# A minibinder against OTU domain-containing deubiquitinating enzyme 7

The target was ovarian tumor (OTU) domain-containing deubiquitinating enzyme 7 from Frankliniella fusca, or possibly a single domain of it.

Target sequence: MSLCDQLPQYQEIEPIVTKKKPLQPPKIVSDVEADGNCWFRALSHVLFGDEDSHVTVRRVVTKYMRESVQQEVRGYAGENYFDTWKMEEDGTWATDAEILATACLLRTDIFVFTRSANGPWMWHLFKSTSLKKKGRPVKRNNKSLYFYHHNLNHYMVVHDVY

Starting binder sequence: MDEDDFLDEEDLEELQSEFGLDILDELLDSDPDEAVEFYFSIVRSLRKKYRSGKISRSRKISLLEALFRFFASRLQ

The two are predicted to dock like this:
Amino acid sequence: MSLCDQLPQYQEIEPIVTKKKPLQPPKIVSDVEADGNCWFRALSHVLFGDEDSHVTVRRVVTKYMRESVQQEVRGYAGENYFDTWKMEEDGTWATDAEILATACLLRTDIFVFTRSANGPWMWHLFKSTSLKKKGRPVKRNNKSLYFYHHNLNHYMVVHDVY
Amino acid sequence: MDEDDFLDEEDLEELQSEFGLDILDELLDSDPDEAVEFYFSIVRSLRKKYRSGKISRSRKISLLEALFRFFASRLQ
């Protein structure tokens, strides 16, 4: 399946191409400033063609999580997740909950190349339907976004794999 | 329409005039997956306008941010 007919070619933001074989490691990436905003900067790069809109991305994602899918986020991340939640604040590091919420907000699956401390590097899928109560089917030609969890502390945009 | 939409009023009017946010809004109600495709088609169009020099970088960002807020608020 061809990736990213929904995104422009790499000269701005390249479509991600899914191969028929197992998905290979990241090859072509775009970096963003390495700070506590890096998830939102990477997402801004994908959506807007530059990372400068990360404040707006953070605001929109956090509003969605608190107002539209709060109970579902609590089911995913724990009942008390929002009690100490500072995700609206600049510099607060995104968690898996924000990545999953982004996938659901955009109705777009998100793959992150990452690993556990003792595991191999592999692509982890954040499904666009995970926070929705009923399995509303994703269309056959659904596009996906791909990110690299560099050093397990920084997100980069992936444009192509080996 | 929420408070963020009032902040974006001029940008949303331009987006409506050029691309048809009412079409996007109708799709969000009737076929959300198609709405997502339409949203990204608008994104691609604005970025193409920037690459061709028809709008400035700041204008591109302003319109794309207004579009993103509009889309996200209604994707429910």

All structures and binding effects described here were predicted by computation, and none was measured.

## Helices 3 and 4 and the loop at the amino terminus

The first mutant changed lysine 60 to threonine in the binder's helix 4, and it came out far behind the starting design in the prediction. Lys60 had made a salt bridge with target Asp50 and a hydrogen bond to the backbone of target Phe48. The mutant could not be placed reliably, probably because a short, neutral threonine could replace neither interaction.

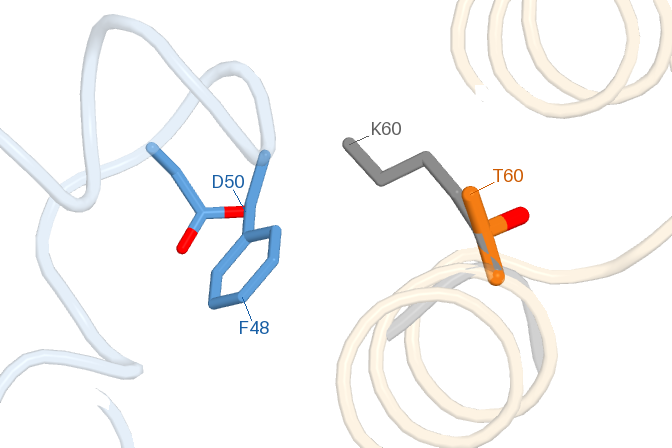
Lysine 60 to threonine is overlaid on the earlier pose, with the old side chain gray, the new one orange, and target Phe48 and Asp50 blue. Throughout, dashed lines are the polar contacts of just the one model drawn; the text counts only contacts that most of the models share.

Changing proline 32 to valine in helix 3 and leucine 64 to isoleucine in helix 4 gave a poorer predicted binder than the start. Pro32 had rested against target Arg107, and Leu64 against target Phe48. No dependable pose emerged. Both replacements branch close to the backbone, which may have disturbed the packing, but their effects could not be separated.

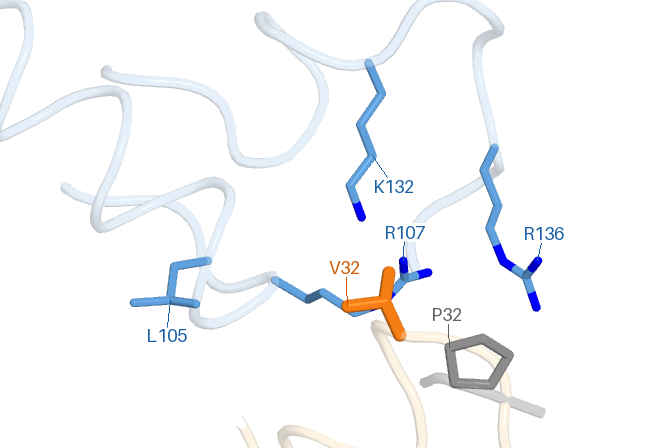
Proline 32 to valine is overlaid on the earlier pose near target Leu105, Arg107, Lys132 and Arg136.

With aspartate 2 to glycine and arginine 57 to proline, predicted affinity was lower than at the start. Asp2, in the opening loop, had paired with target Lys63, and Arg57, in helix 4, with target Asp50 and Asp52. The mutant's placement was uncertain. Either lost charge could have mattered, as could proline's tendency to disrupt a helix.

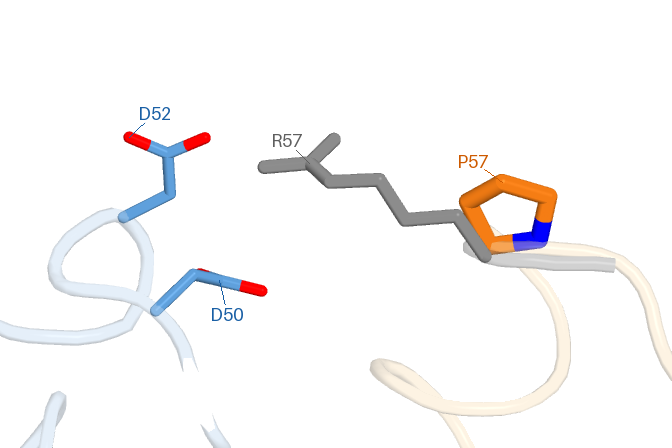
Arginine 57 to proline is set on the earlier pose beside target Asp50 and Asp52.

Phenylalanine 68 to serine made a much poorer predicted binder than the start. From helix 4, the ring had nestled against target Leu47, Phe48, Val57 and Val60. Serine is too small and polar to cover such a hydrophobic patch, which likely explains why no convincing bound arrangement was found.

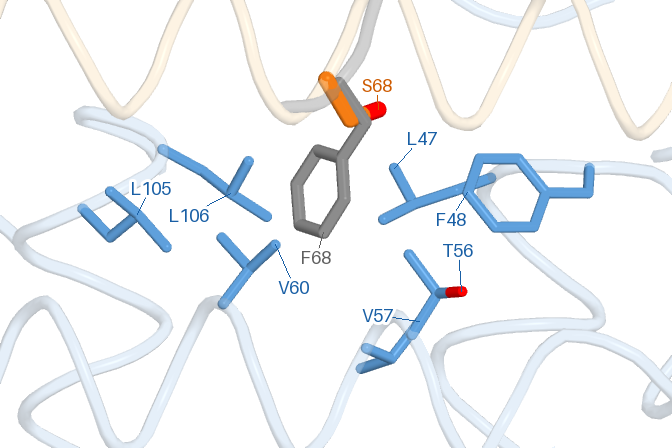
Phenylalanine 68 to serine is set on the earlier pose among target residues including Leu47, Phe48, Val57 and Val60.

A mutant combining phenylalanine 40 to methionine with arginine 47 to alanine, both in helix 3, fell far behind the start in the prediction. Phe40 had touched target Leu47, while Arg47 had lain against target Phe48 and hydrogen-bonded to the backbone of target Val46. The new pose was unreliable, and losing either the ring or the long polar side chain could have been responsible.

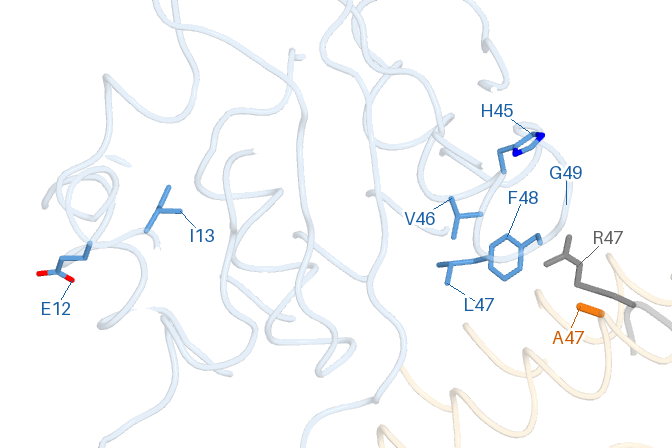
Arginine 47 to alanine is shown with target residues including Val46, Leu47, Phe48 and Gly49.

Aspartate 33 to serine in helix 3, together with arginine 57 to lysine in helix 4, gave far higher predicted affinity than the start. The binder shifted, and position 33 exchanged a salt bridge with target Arg107 and contact with target Lys139 for hydrogen bonds to the side chain and backbone of target Asn142. Lys57 kept the bridge to target Asp52 but not to Asp50.

Binder Pro32 moved from target Arg107 to Lys139 and Arg140, binder Ser30 gained a backbone hydrogen bond to target Lys139, and binder Arg47 stopped leaning on target Phe48. A closer fit to the target loop around Asn142 may explain the gain, although neither change was tested alone. Both were carried forward in the running best.

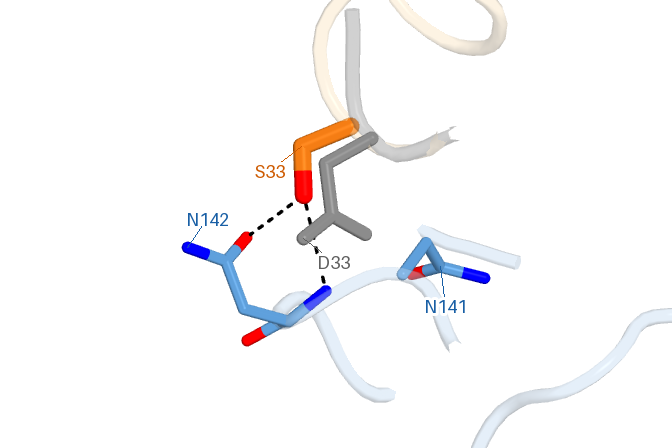
Aspartate 33 to serine is shown by target Asn141 and Asn142, with the old binder overlaid on the new pose.

## The helices on and behind the contact face

Isoleucine 23 to valine, in helix 2, came out far behind the running best in the prediction. Neither residue made lasting contact with the target, though binder Pro32 lost its contact with target Arg140. The contacts do not account for so large an effect, and altered packing within the binder is only a possibility.

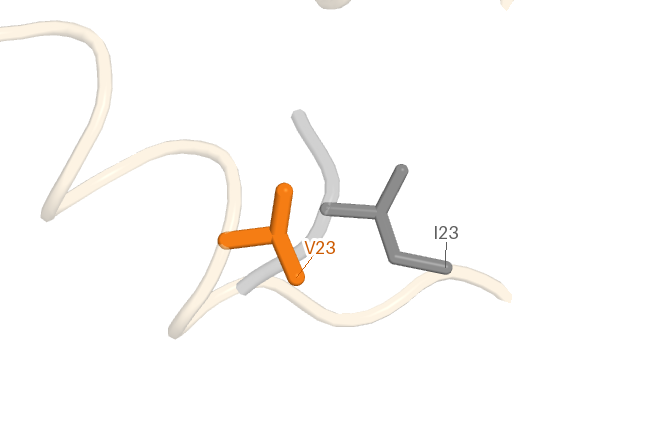
Isoleucine 23 to valine is shown with no target residue near enough to draw.

Proline 32 to valine, paired with leucine 64 to lysine, lowered predicted affinity sharply. Pro32 had lain along target Lys139, Arg140 and Asn141. In a shifted pose, Val32 took over target Phe48 from position 64, and Lys64 formed a salt bridge with target Glu67. Binder Ser30 and Ser33 lost hydrogen bonds to the target loop, and binder Asp2 lost its bridge to target Lys63. A charge may have been unwelcome beside target Phe48, but the proline change could also have contributed.

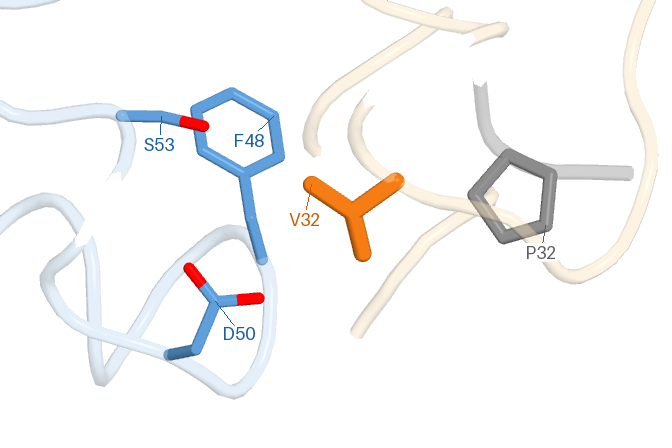
Proline 32 to valine is shown near target Phe48, Asp50 and Ser53, with the old binder overlaid on the new pose.

Leucine 46 to isoleucine, in helix 3, produced a better predicted binder and joined the running best. Neither side chain engaged the target consistently. Elsewhere, binder Asp5 settled against target Lys63 in a salt bridge, while also approaching the like charge of target Glu67. The benefit was presumably indirect, and the contacts leave its cause unclear.

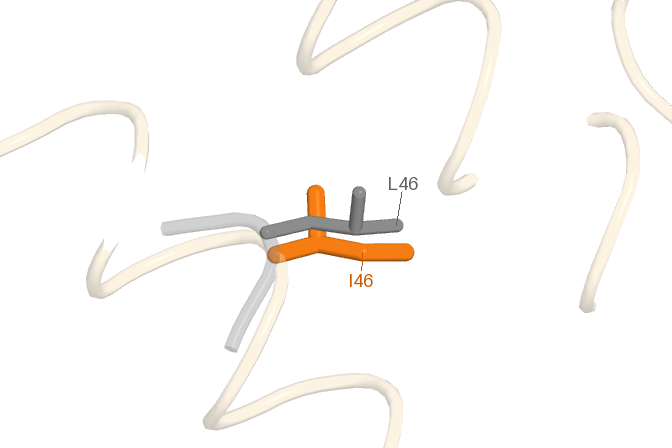
Leucine 46 to isoleucine is shown without any target residue close by.

## Around target Phe48, Asp50 and Asp52

Predicted affinity was far lower than for the running best when leucine 64 was changed to phenylalanine. The ring still met target Phe48, and binder Leu75 gained contact with target Leu105. However, binder Arg47 lost its hydrogen bond to the backbone of target Phe48 and its packing against target Asp50. The extra bulk may have crowded this region, suggesting that shape mattered at position 64 as well as hydrophobicity.

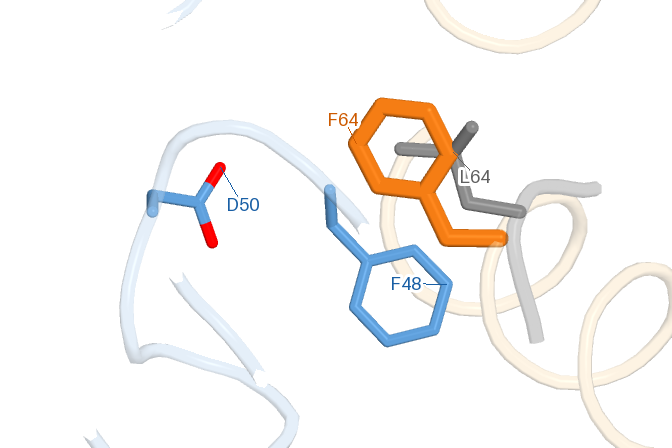
Leucine 64 to phenylalanine is shown beside target Phe48 and Asp50.

Isoleucine 61 to glutamate, in helix 4, left the design far behind in the prediction. Ile61 had sat against target Asp52, and the mutant had no trustworthy pose. A carboxylate so near target Asp50 and Asp52 would probably be repelled.

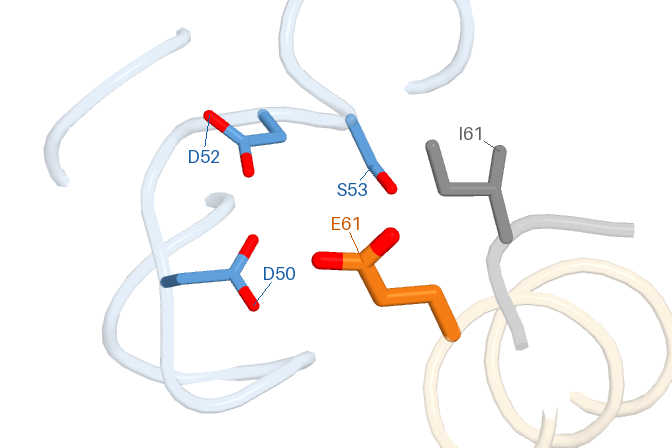
Isoleucine 61 to glutamate is shown with target Asp50, Asp52 and Ser53.

Glutamate 37 to glutamine plus arginine 47 to phenylalanine, both in helix 3, gave a much poorer predicted binder. Position 37 traded a salt bridge with target Lys143 for a hydrogen bond to target Asn142. Phe47 lay against target Phe48 and Gly49, but lacked arginine's bridge to target Asp50 and its hydrogen bond to the Phe48 backbone. The pose moved, parting binder Pro32 from target Lys139. New contacts, including binder Lys57 with target Asp50, apparently did not compensate, though the loss could not be assigned to one change.

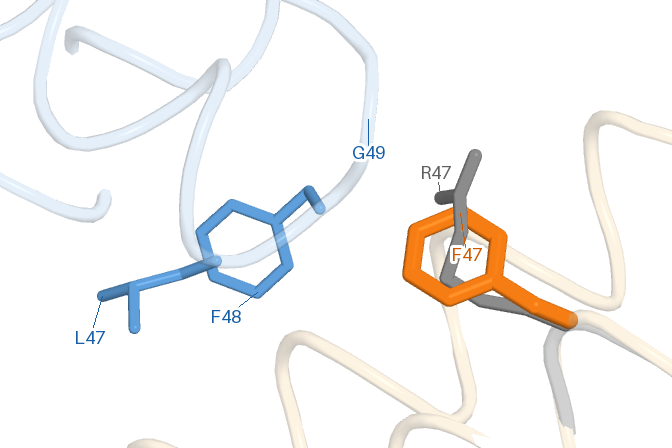
Arginine 47 to phenylalanine is shown by target Leu47, Phe48 and Gly49, with the old binder overlaid on the new pose.

## Around target Leu106 and Asn141

Valine 36 to tyrosine, in helix 3, came out ahead in the prediction and was kept in the running best. Tyrosine preserved valine's contact with target Asn141 and added a hydrogen bond to the backbone of target Leu106. Binder Ser33 also gained a hydrogen bond to target Asn141, while binder Asp5 lost its bridge to target Lys63 and moved away from target Glu67. The ring and hydroxyl seemed well suited to spanning a gap that valine could not.

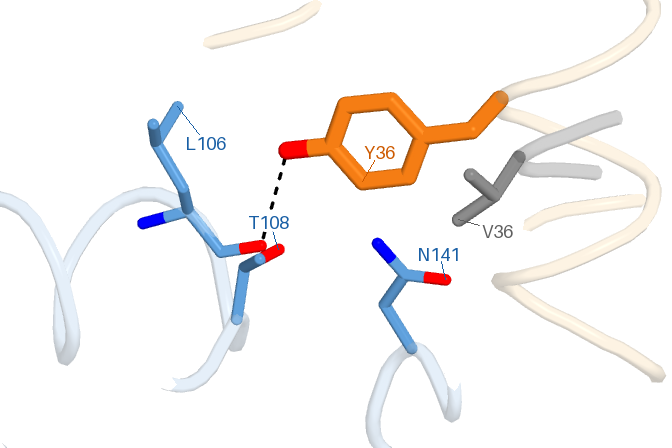
Valine 36 to tyrosine is shown among target Leu106, Thr108 and Asn141.

Changing that tyrosine 36 to lysine made predicted affinity far lower. The binder repositioned, and instead of meeting target Leu106 and Asn141, Lys36 touched target Phe48, paired with Asp50 and hydrogen-bonded to Ser53. Binder Ser30, Pro32 and Ser33 all lost contacts with the target loop. That loop is rich in basic residues, so it plausibly accommodated neutral valine or tyrosine more readily than another positive charge.

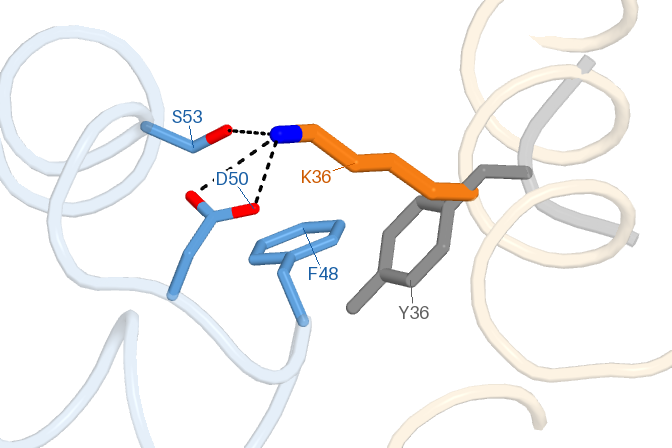
Tyrosine 36 to lysine is shown with target Phe48, Asp50 and Ser53, with the old binder overlaid on the new pose.

## Around target Val60 and the binder's periphery

Alanine 72 to valine, in helix 4, yielded a poorer predicted binder than the running best. Alanine had only grazed target Val60 and Leu105, whereas valine pressed against Leu105 in a shifted pose. Binder Phe6 gained contacts with target Val60, Lys63 and Tyr64. In exchange, binder Ser30 and Arg74 lost backbone hydrogen bonds to target Lys139 and Arg107, respectively, and binder Gln76 left target Tyr64. The larger side chain may have nudged the helix end out of place.

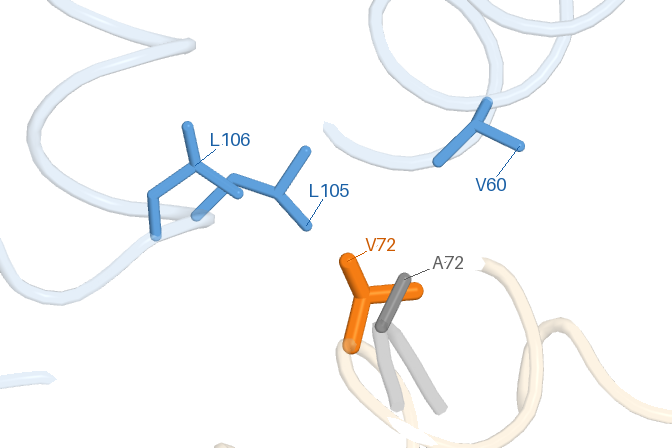
Alanine 72 to valine is shown near target Val60, Leu105 and Leu106.

Arginine 69 to tyrosine, also in helix 4, left predicted affinity about the same and was not kept. Tyrosine retained the contact with target Thr56 and extended to target Val60. The position appeared tolerant, with no evident reward for the added packing.

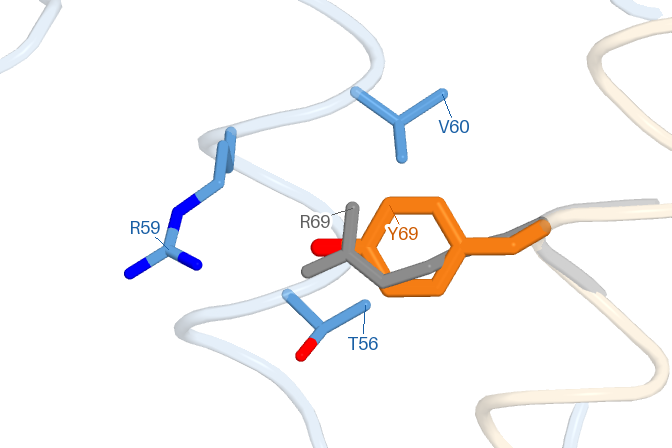
Arginine 69 to tyrosine is shown beside target Thr56, Arg59 and Val60.

Glutamate 3 to phenylalanine, in the opening loop, came out roughly level in the prediction and was not carried forward. Glutamate had only brushed target Lys63, whereas the ring lay against target Val60, Lys63, Tyr64 and Leu105, and binder Met1 gained contacts nearby. Binder Arg74, however, lost its backbone hydrogen bond to target Arg107, and binder Gln76 left target Leu105. The binder's two ends may simply have competed for one surface.

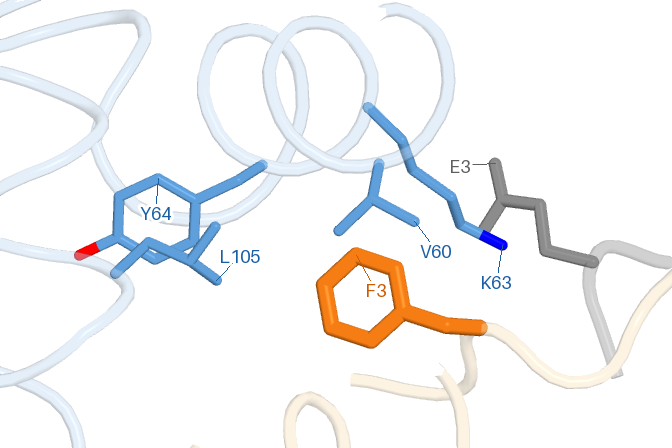
Glutamate 3 to phenylalanine is shown with target Val60, Lys63, Tyr64 and Leu105, with the old binder overlaid on the new pose.

With serine 52 to glutamate, in helix 3, predicted affinity was essentially unchanged, and the running best stood. Neither residue held a contact with the target, which fits the lack of effect.

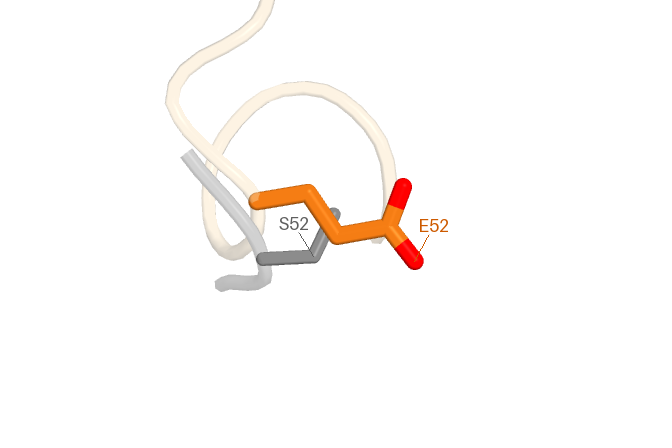
Serine 52 to glutamate is shown with no target residue within drawing range.

## The whole interface

The best design overall carried aspartate 33 to serine, valine 36 to tyrosine, leucine 46 to isoleucine and arginine 57 to lysine. It was a far better predicted binder than the start, with a confidently modelled interface.

Final binder sequence: MDEDDFLDEEDLEELQSEFGLDILDELLDSDPSEAYEFYFSIVRSIRKKYRSGKISKSRKISLLEALFRFFASRLQ

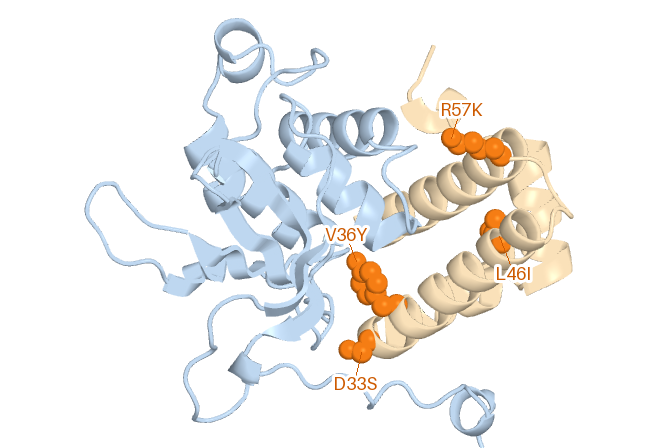
The final complex is shown with the target pale blue, the binder pale orange, and side chains that differ from the start as orange spheres.

The predictions favored a hydrophobic center, with binder Phe40, Val43, Leu64 and Phe68 covering target Leu47, Phe48 and Val60. A large nonpolar side chain suited position 68, and leucine fared best at 64. Beside this center, they favored positive binder residues, Arg47, Lys57 and Lys60, facing target Asp50 and Asp52, with neutral Ile61 alongside. Binder Glu65 supplied hydrogen bonds to target Ser53 and Thr56.

Along the target loop from Lys139 to Asn142, the favored binder offered neutral residues: Pro32 for packing, Ser33 for hydrogen bonds, and Tyr36 reaching across to the backbone of target Leu106. Of these, only position 36 was tested alone. Away from the target, isoleucine was preferred at binder positions 23 and 46, for reasons the contacts did not reveal.

On the binder, the predictions argued against shortening Lys60 or Phe68, placing an acid at 61 or a lysine at 36, and adding bulk at 64 or 72. Extra aromatic packing at 3 or 69 brought no clear gain. They favored designs that held the target's hydrophobic patch, acidic pair and basic loop all at once.